Scientist: The target is a bacterial MaoC-like domain-containing protein.

Target sequence: MIAVDHVAELAPHVGEELGVSDWVLLDEEAIASFGKVTGDTHWVHMDADRARRETPFGSSIAHGFFILSLVTGLSGQCYAVRNASRWMNYGVDRVRFTAVVAAGSRLRLRLKLLELEPAKAGTRLRFGCTLELEGSERPAAVCEWICIAYEGEG

Starting binder: MTAPQVANDLQYELQENEDMTDEEIVKLVKSKMKDLTVEESKKVINWLKLVFGDSKIGERLKERLLRLVQ

Predicted starting complex, target first:
């Protein structure tokens, strides 16, 4: 895990891995809750008994957007900027959902710093994100994540 | 390979290689599923049909692959 006091101190780490999170378990309840909140209630996500009977995955499967949504929470285990006053979650690019994730699977985030550049009022950061699936060479998802960090005026 | 792993691998390979011939697809599927039970193979095939639906790949799968597990 790379930890720095100020955003600019991340600059030497451009092109490098910042850190890897711990494994997180995705269970049936979490997947069903995401379906209820978002309204994507397709049976593959919501009906574990049917998913067990009709698919090879043994239980309900996670929504791709649920897997993507884990990036922000898990990123706190990958890097830190102690004196950043505010972070804006600006967007994502090049999202691919590359393996099906069944309930009972564990995921983790591997975070790489791709770019760091000045923005109008802050610093723009681009992260390479790999959501690794335990026991699989193929990740669950990959994307590029864009944040803007603001530090207060001295 | 387990049935979930086979399903993931086949889905990925079919999505990334849209230019495969029917013969290449059948060979790939037979190879990946060779160690699965009949029951597991049917579930993998049904999953691929669900994912690809009425797409070009889905139409090529419907008739040809069911016969491989029977």

All structures and changes in binding here are computed, not measured.

In the first round, does N8Q/D9L/V44G/L50H weaken predicted binding?

Colleague: Yes, greatly. Binder L9 cannot keep aspartate's salt bridge to target R138, and G44 has no side chain to meet target P56. Q8 and H50 find new partners, apparently without compensating. The starting design stays.

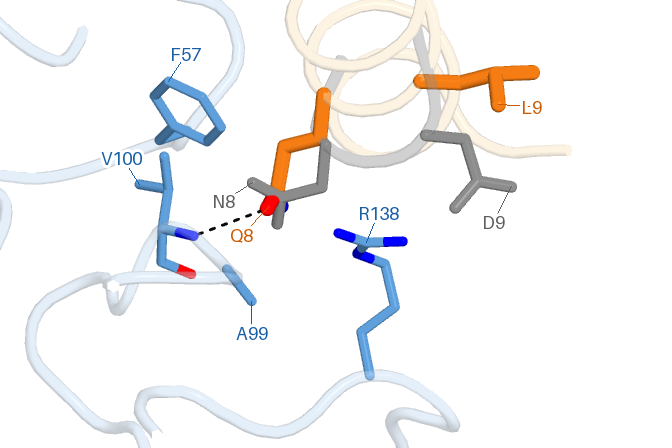
N8Q and D9L near target V100 and R138, with old side chains gray, new ones orange and the target blue. Throughout, dashed lines are the polar contacts of just the one model drawn; the text follows the consensus of the predictions, so the two can differ.

Scientist: Relative to the start, is N8D/F52L predicted to bind tighter or looser?

Colleague: Tighter, making it the best design so far. Binder D8 keeps asparagine's contacts with target A99 and V100, and adds a backbone hydrogen bond and salt bridge to R138. Binder position 52 makes no lasting contact either way, so the new charge is the likelier cause.

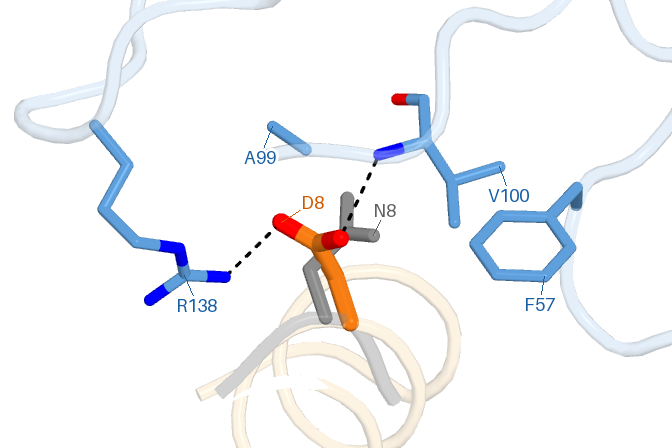
N8D near target A99, V100 and R138.

Scientist: What's the predicted effect of A7R/Q11N/Y12F/L50V?

Colleague: Strongly negative, with no reliable placement of the binder. Its A7 sat against target P56 and F57, where arginine may not fit, but the other substitutions could also be responsible.

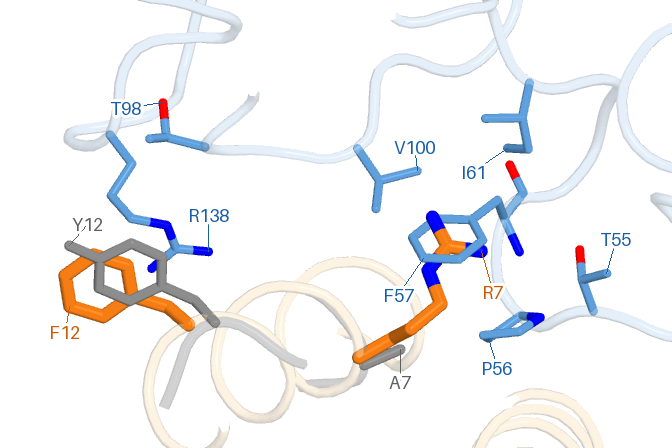
A7R and Y12F overlaid on the earlier pose, near target F57 and R138.

Scientist: Would P4A/S31E/W47F/L50I bind more poorly than the best design so far?

Colleague: No, it is predicted to bind more strongly, and carries forward. On binder helix 3, I50 reaches target H42, W43 and V44, where leucine met only W43. F47 touches less than tryptophan did but retains target F57 and V100. Binder Q15 and N46 gain hydrogen bonds to the backbone of target F97 and E54, respectively. The smaller ring may let the helices settle differently, though no substitution is isolated.

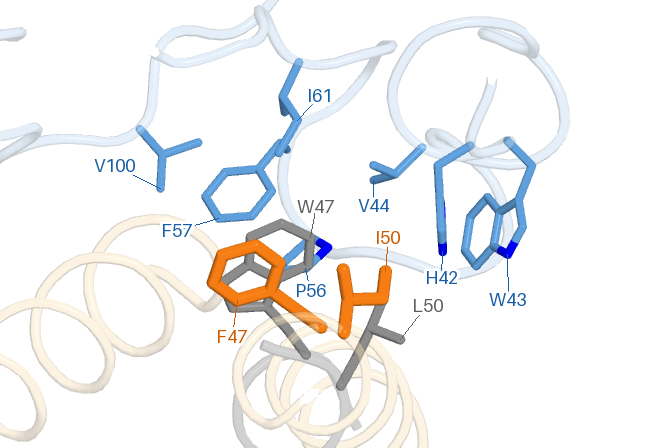
W47F and L50I near target W43, F57 and V100.

Scientist: Tighter or looser with N46R/F47N?

Colleague: Much looser, by prediction. Binder R46 loses the hydrogen bond to target E54, and N47 no longer reaches target V100. A small polar amide probably suits that hydrophobic patch poorly.

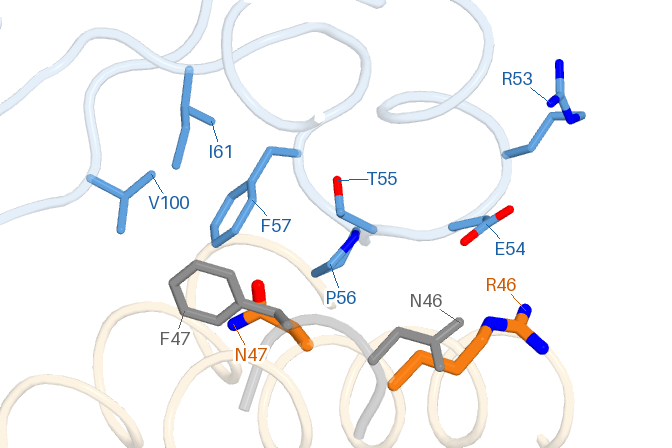
F47N and N46R near target E54, F57 and V100.

Scientist: What does E23D/K32Y/E39D/L61V do to predicted binding?

Colleague: It lowers it. None of these positions steadily touches the target, before or after, yet binder Q15 loses its hydrogen bond and I50 loses target H42. Any effect is presumably indirect.

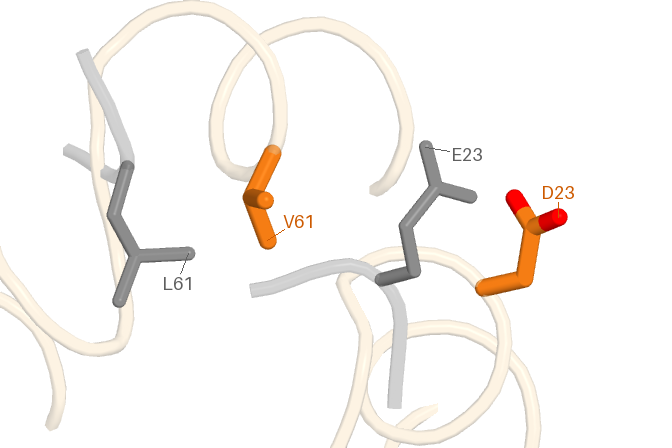
E23D and L61V, with no target residue close enough to draw.

Scientist: Is A3K/Y12H/K43E/F47Y expected to be a poorer binder?

Colleague: Yes. Binder E43 loses lysine's hydrogen bond to the backbone of target R52, plausibly because a carboxylate cannot donate one. H12 loses target T98. Y47 keeps phenylalanine's partners and adds target I61, so the ring change is not clearly to blame.

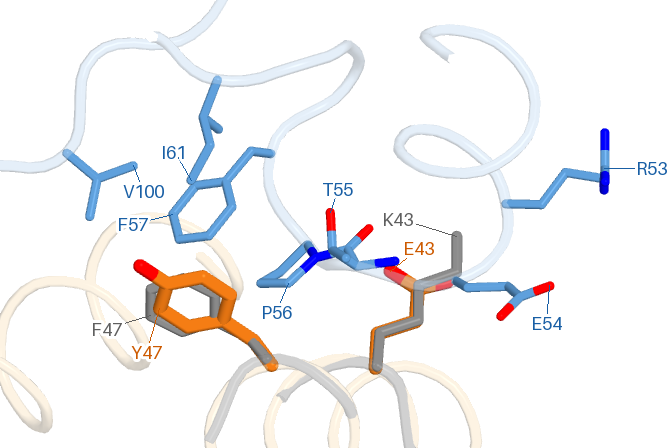
K43E and F47Y near target E54, F57 and I61.

Scientist: Does A3F/A4M/D9W/Y12W tighten or loosen modelled binding?

Colleague: It loosens it sharply, leaving no dependable pose. All four substitutions enlarge side chains on binder helix 1, and W9 removes a charge paired with target R138. Crowding is plausible, but unproven.

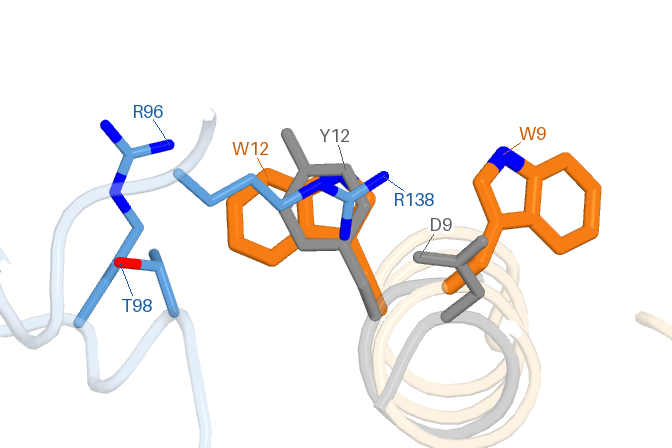
Y12W and D9W near target R96, T98 and R138.

Scientist: And the predicted effect of A7I/D9R/Q11V/V44F?

Colleague: Strongly negative, again without a trustworthy pose. Binder R9 would put a positive charge beside target R138, and I7 would add bulk against target F57. Either could be disruptive.

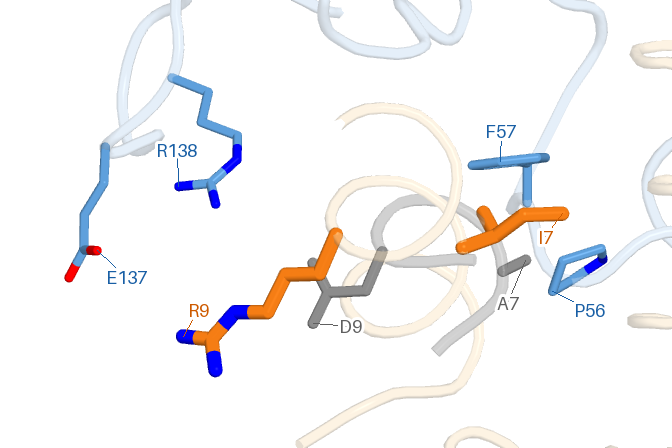
A7I and D9R near target F57 and R138.

Scientist: Would D8N/D9H/N46F/I50T weaken binding?

Colleague: Yes, the predicted drop is large. Both salt bridges to target R138 disappear, although binder H9 still hydrogen-bonds to it. F46 loses the bond to target E54, and the smaller, polar T50 only grazes the patch around target W43.

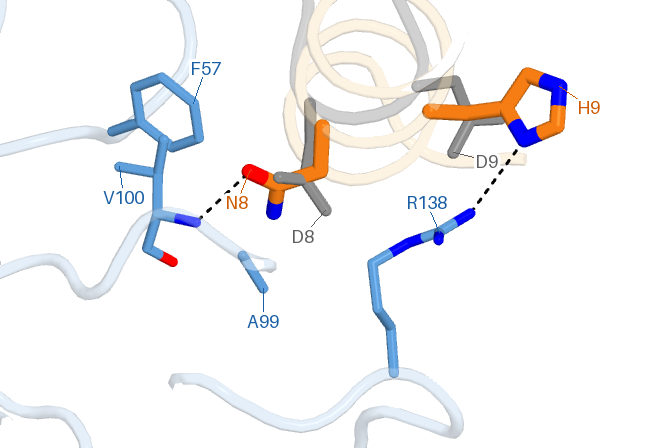
D8N and D9H near target V100 and R138.

Scientist: Is A7G/K42R/G58T/L66E tighter or looser?

Colleague: Tighter in the predictions, and it becomes the best design so far. Binder G7 only brushes target F57, which alanine rested against, while binder V44 regains target P56. The other three substitutions make no lasting target contact, so the contacts do little to explain the gain.

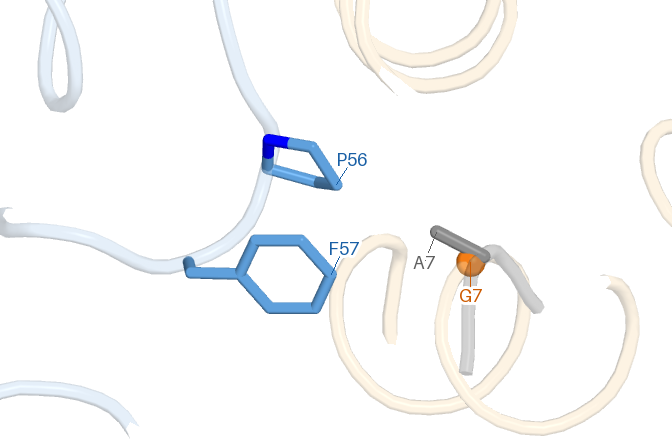
A7G near target P56 and F57.

Scientist: How does D8N/N46D/F47H/I50L affect predicted binding?

Colleague: Very negatively. Binder N8 keeps its backbone hydrogen bonds but loses the salt bridge to target R138. D46 loses the bond to target E54, H47 leaves target V100, and L50 loses the W43 patch. Isoleucine's branching may fit there better than leucine's.

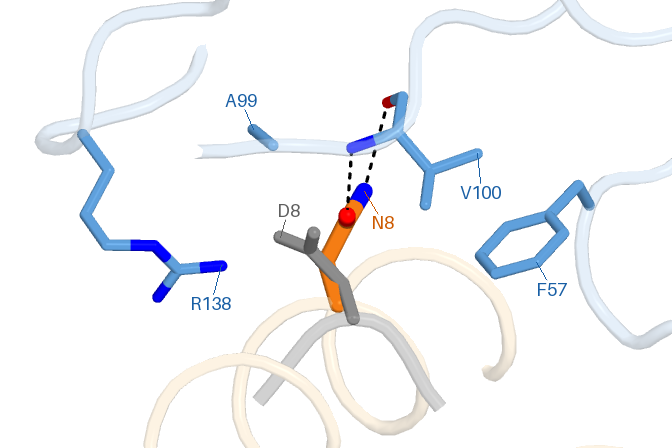
D8N near target A99, V100 and R138.

Scientist: Does A3V/D9W/Q15D/E16L bind more poorly?

Colleague: Yes, far more poorly in the model. Binder W9 and L16 give up salt bridges to target R138 and R96, respectively. D15, shorter than glutamine and lacking its amide, loses the hydrogen bond to target F97.

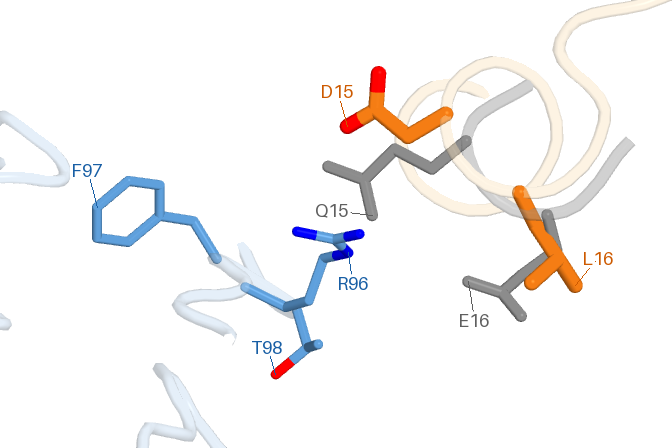
Q15D and E16L near target R96 and F97.

Scientist: Which way does predicted binding move with D8S/Y12D/V38I/V44I?

Colleague: Much looser. Binder D12 gains salt bridges to target R96 and R138, but loses tyrosine's contact with T98. S8 retains only the hydrogen bond to target V100. Acid at position 12 apparently cannot make up for these losses.

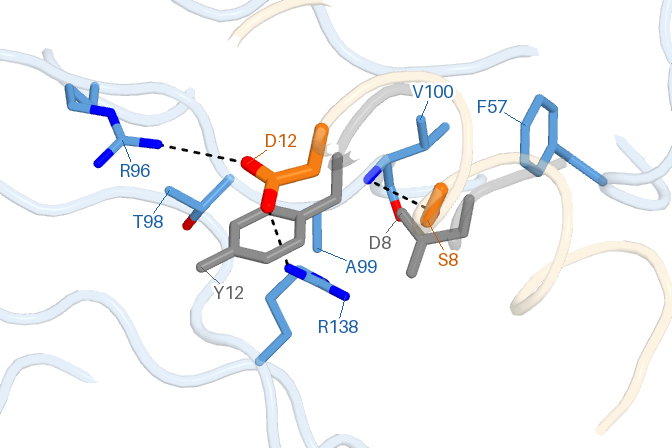
D8S and Y12D near target R96, V100 and R138.

Scientist: What's the expected effect of Y12N/Q15Y/K43P/F47L?

Colleague: Strongly negative. Binder N12 loses target T98, and L47 loses target V100. Y15 and P43 forfeit hydrogen bonds to the target backbone, and proline may also distort helix 3.

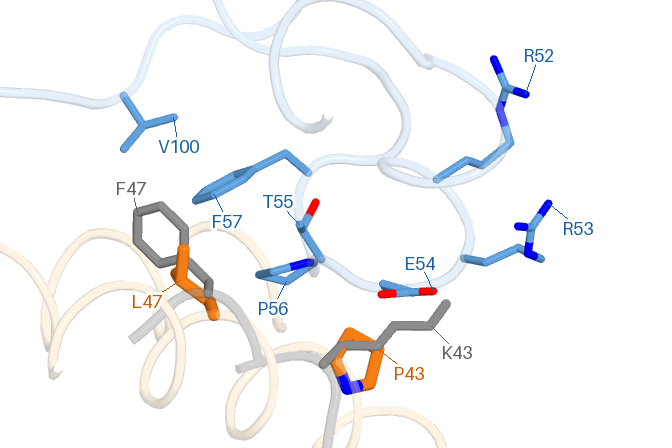
K43P and F47L near target R52, F57 and V100.

Scientist: Is Q15Y/E16I/E39W/N46D weaker than the best design so far?

Colleague: Yes, it is predicted to be much weaker. Binder Y15 and I16 abandon target F97 and R96. D46 still touches target E54 but makes no hydrogen bond, perhaps because it lacks asparagine's donor group.

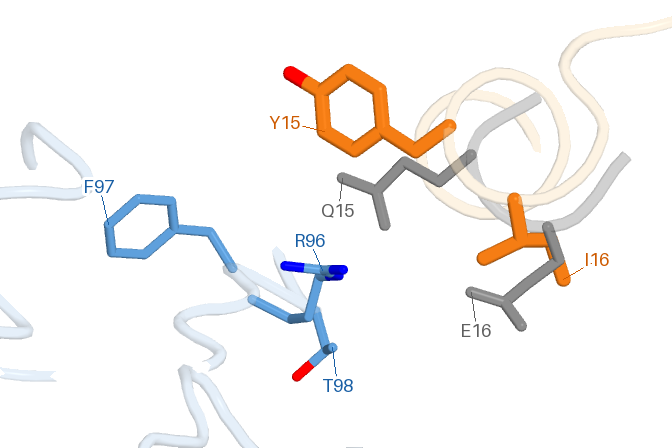
Q15Y and E16I near target R96 and F97.

Scientist: Which design is best overall?

Colleague: The one combining N8D/F52L, P4A/S31E/W47F/L50I and A7G/K42R/G58T/L66E. It has a confidently modelled interface and is predicted to bind far better than the start.

Final binder: MTAAQVGDDLQYELQENEDMTDEEIVKLVKEKMKDLTVEESRKVINFLKIVLGDSKITERLKERLERLVQ

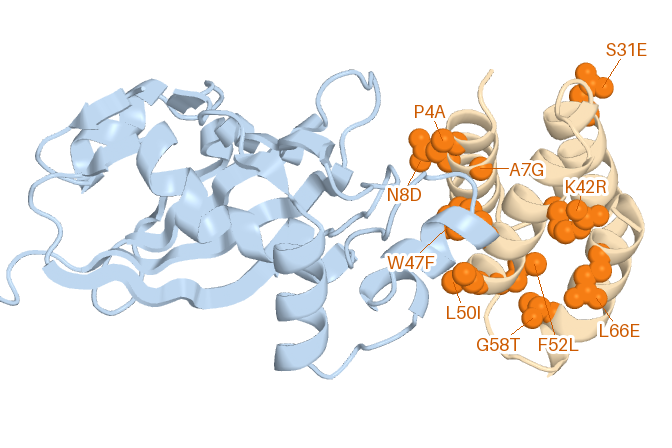
The final complex, with the target pale blue, the binder pale orange and side chains differing from the start as orange spheres.

Scientist: What does this target want from a binder?

Colleague: On binder helix 1, the predictions favor acids at 8 and 9 for target R138 and at 16 for R96, tyrosine at 12 against T98 and R138, and glutamine at 15 for the F97 backbone. Small residues suit positions 4 and 7, beside target F57.

On binder helix 3, they favor lysine at 43 and asparagine at 46 for the backbone of target R52 and E54, valine at 44 against P56, phenylalanine at 47 against F57 and V100, and isoleucine at 50 beside W43.

They disfavor removing those acids or hydrogen-bond donors, adding bulk at 7, and placing polar residues at 47 or 50. Substitutions always came in groups, so each preference remains an inference.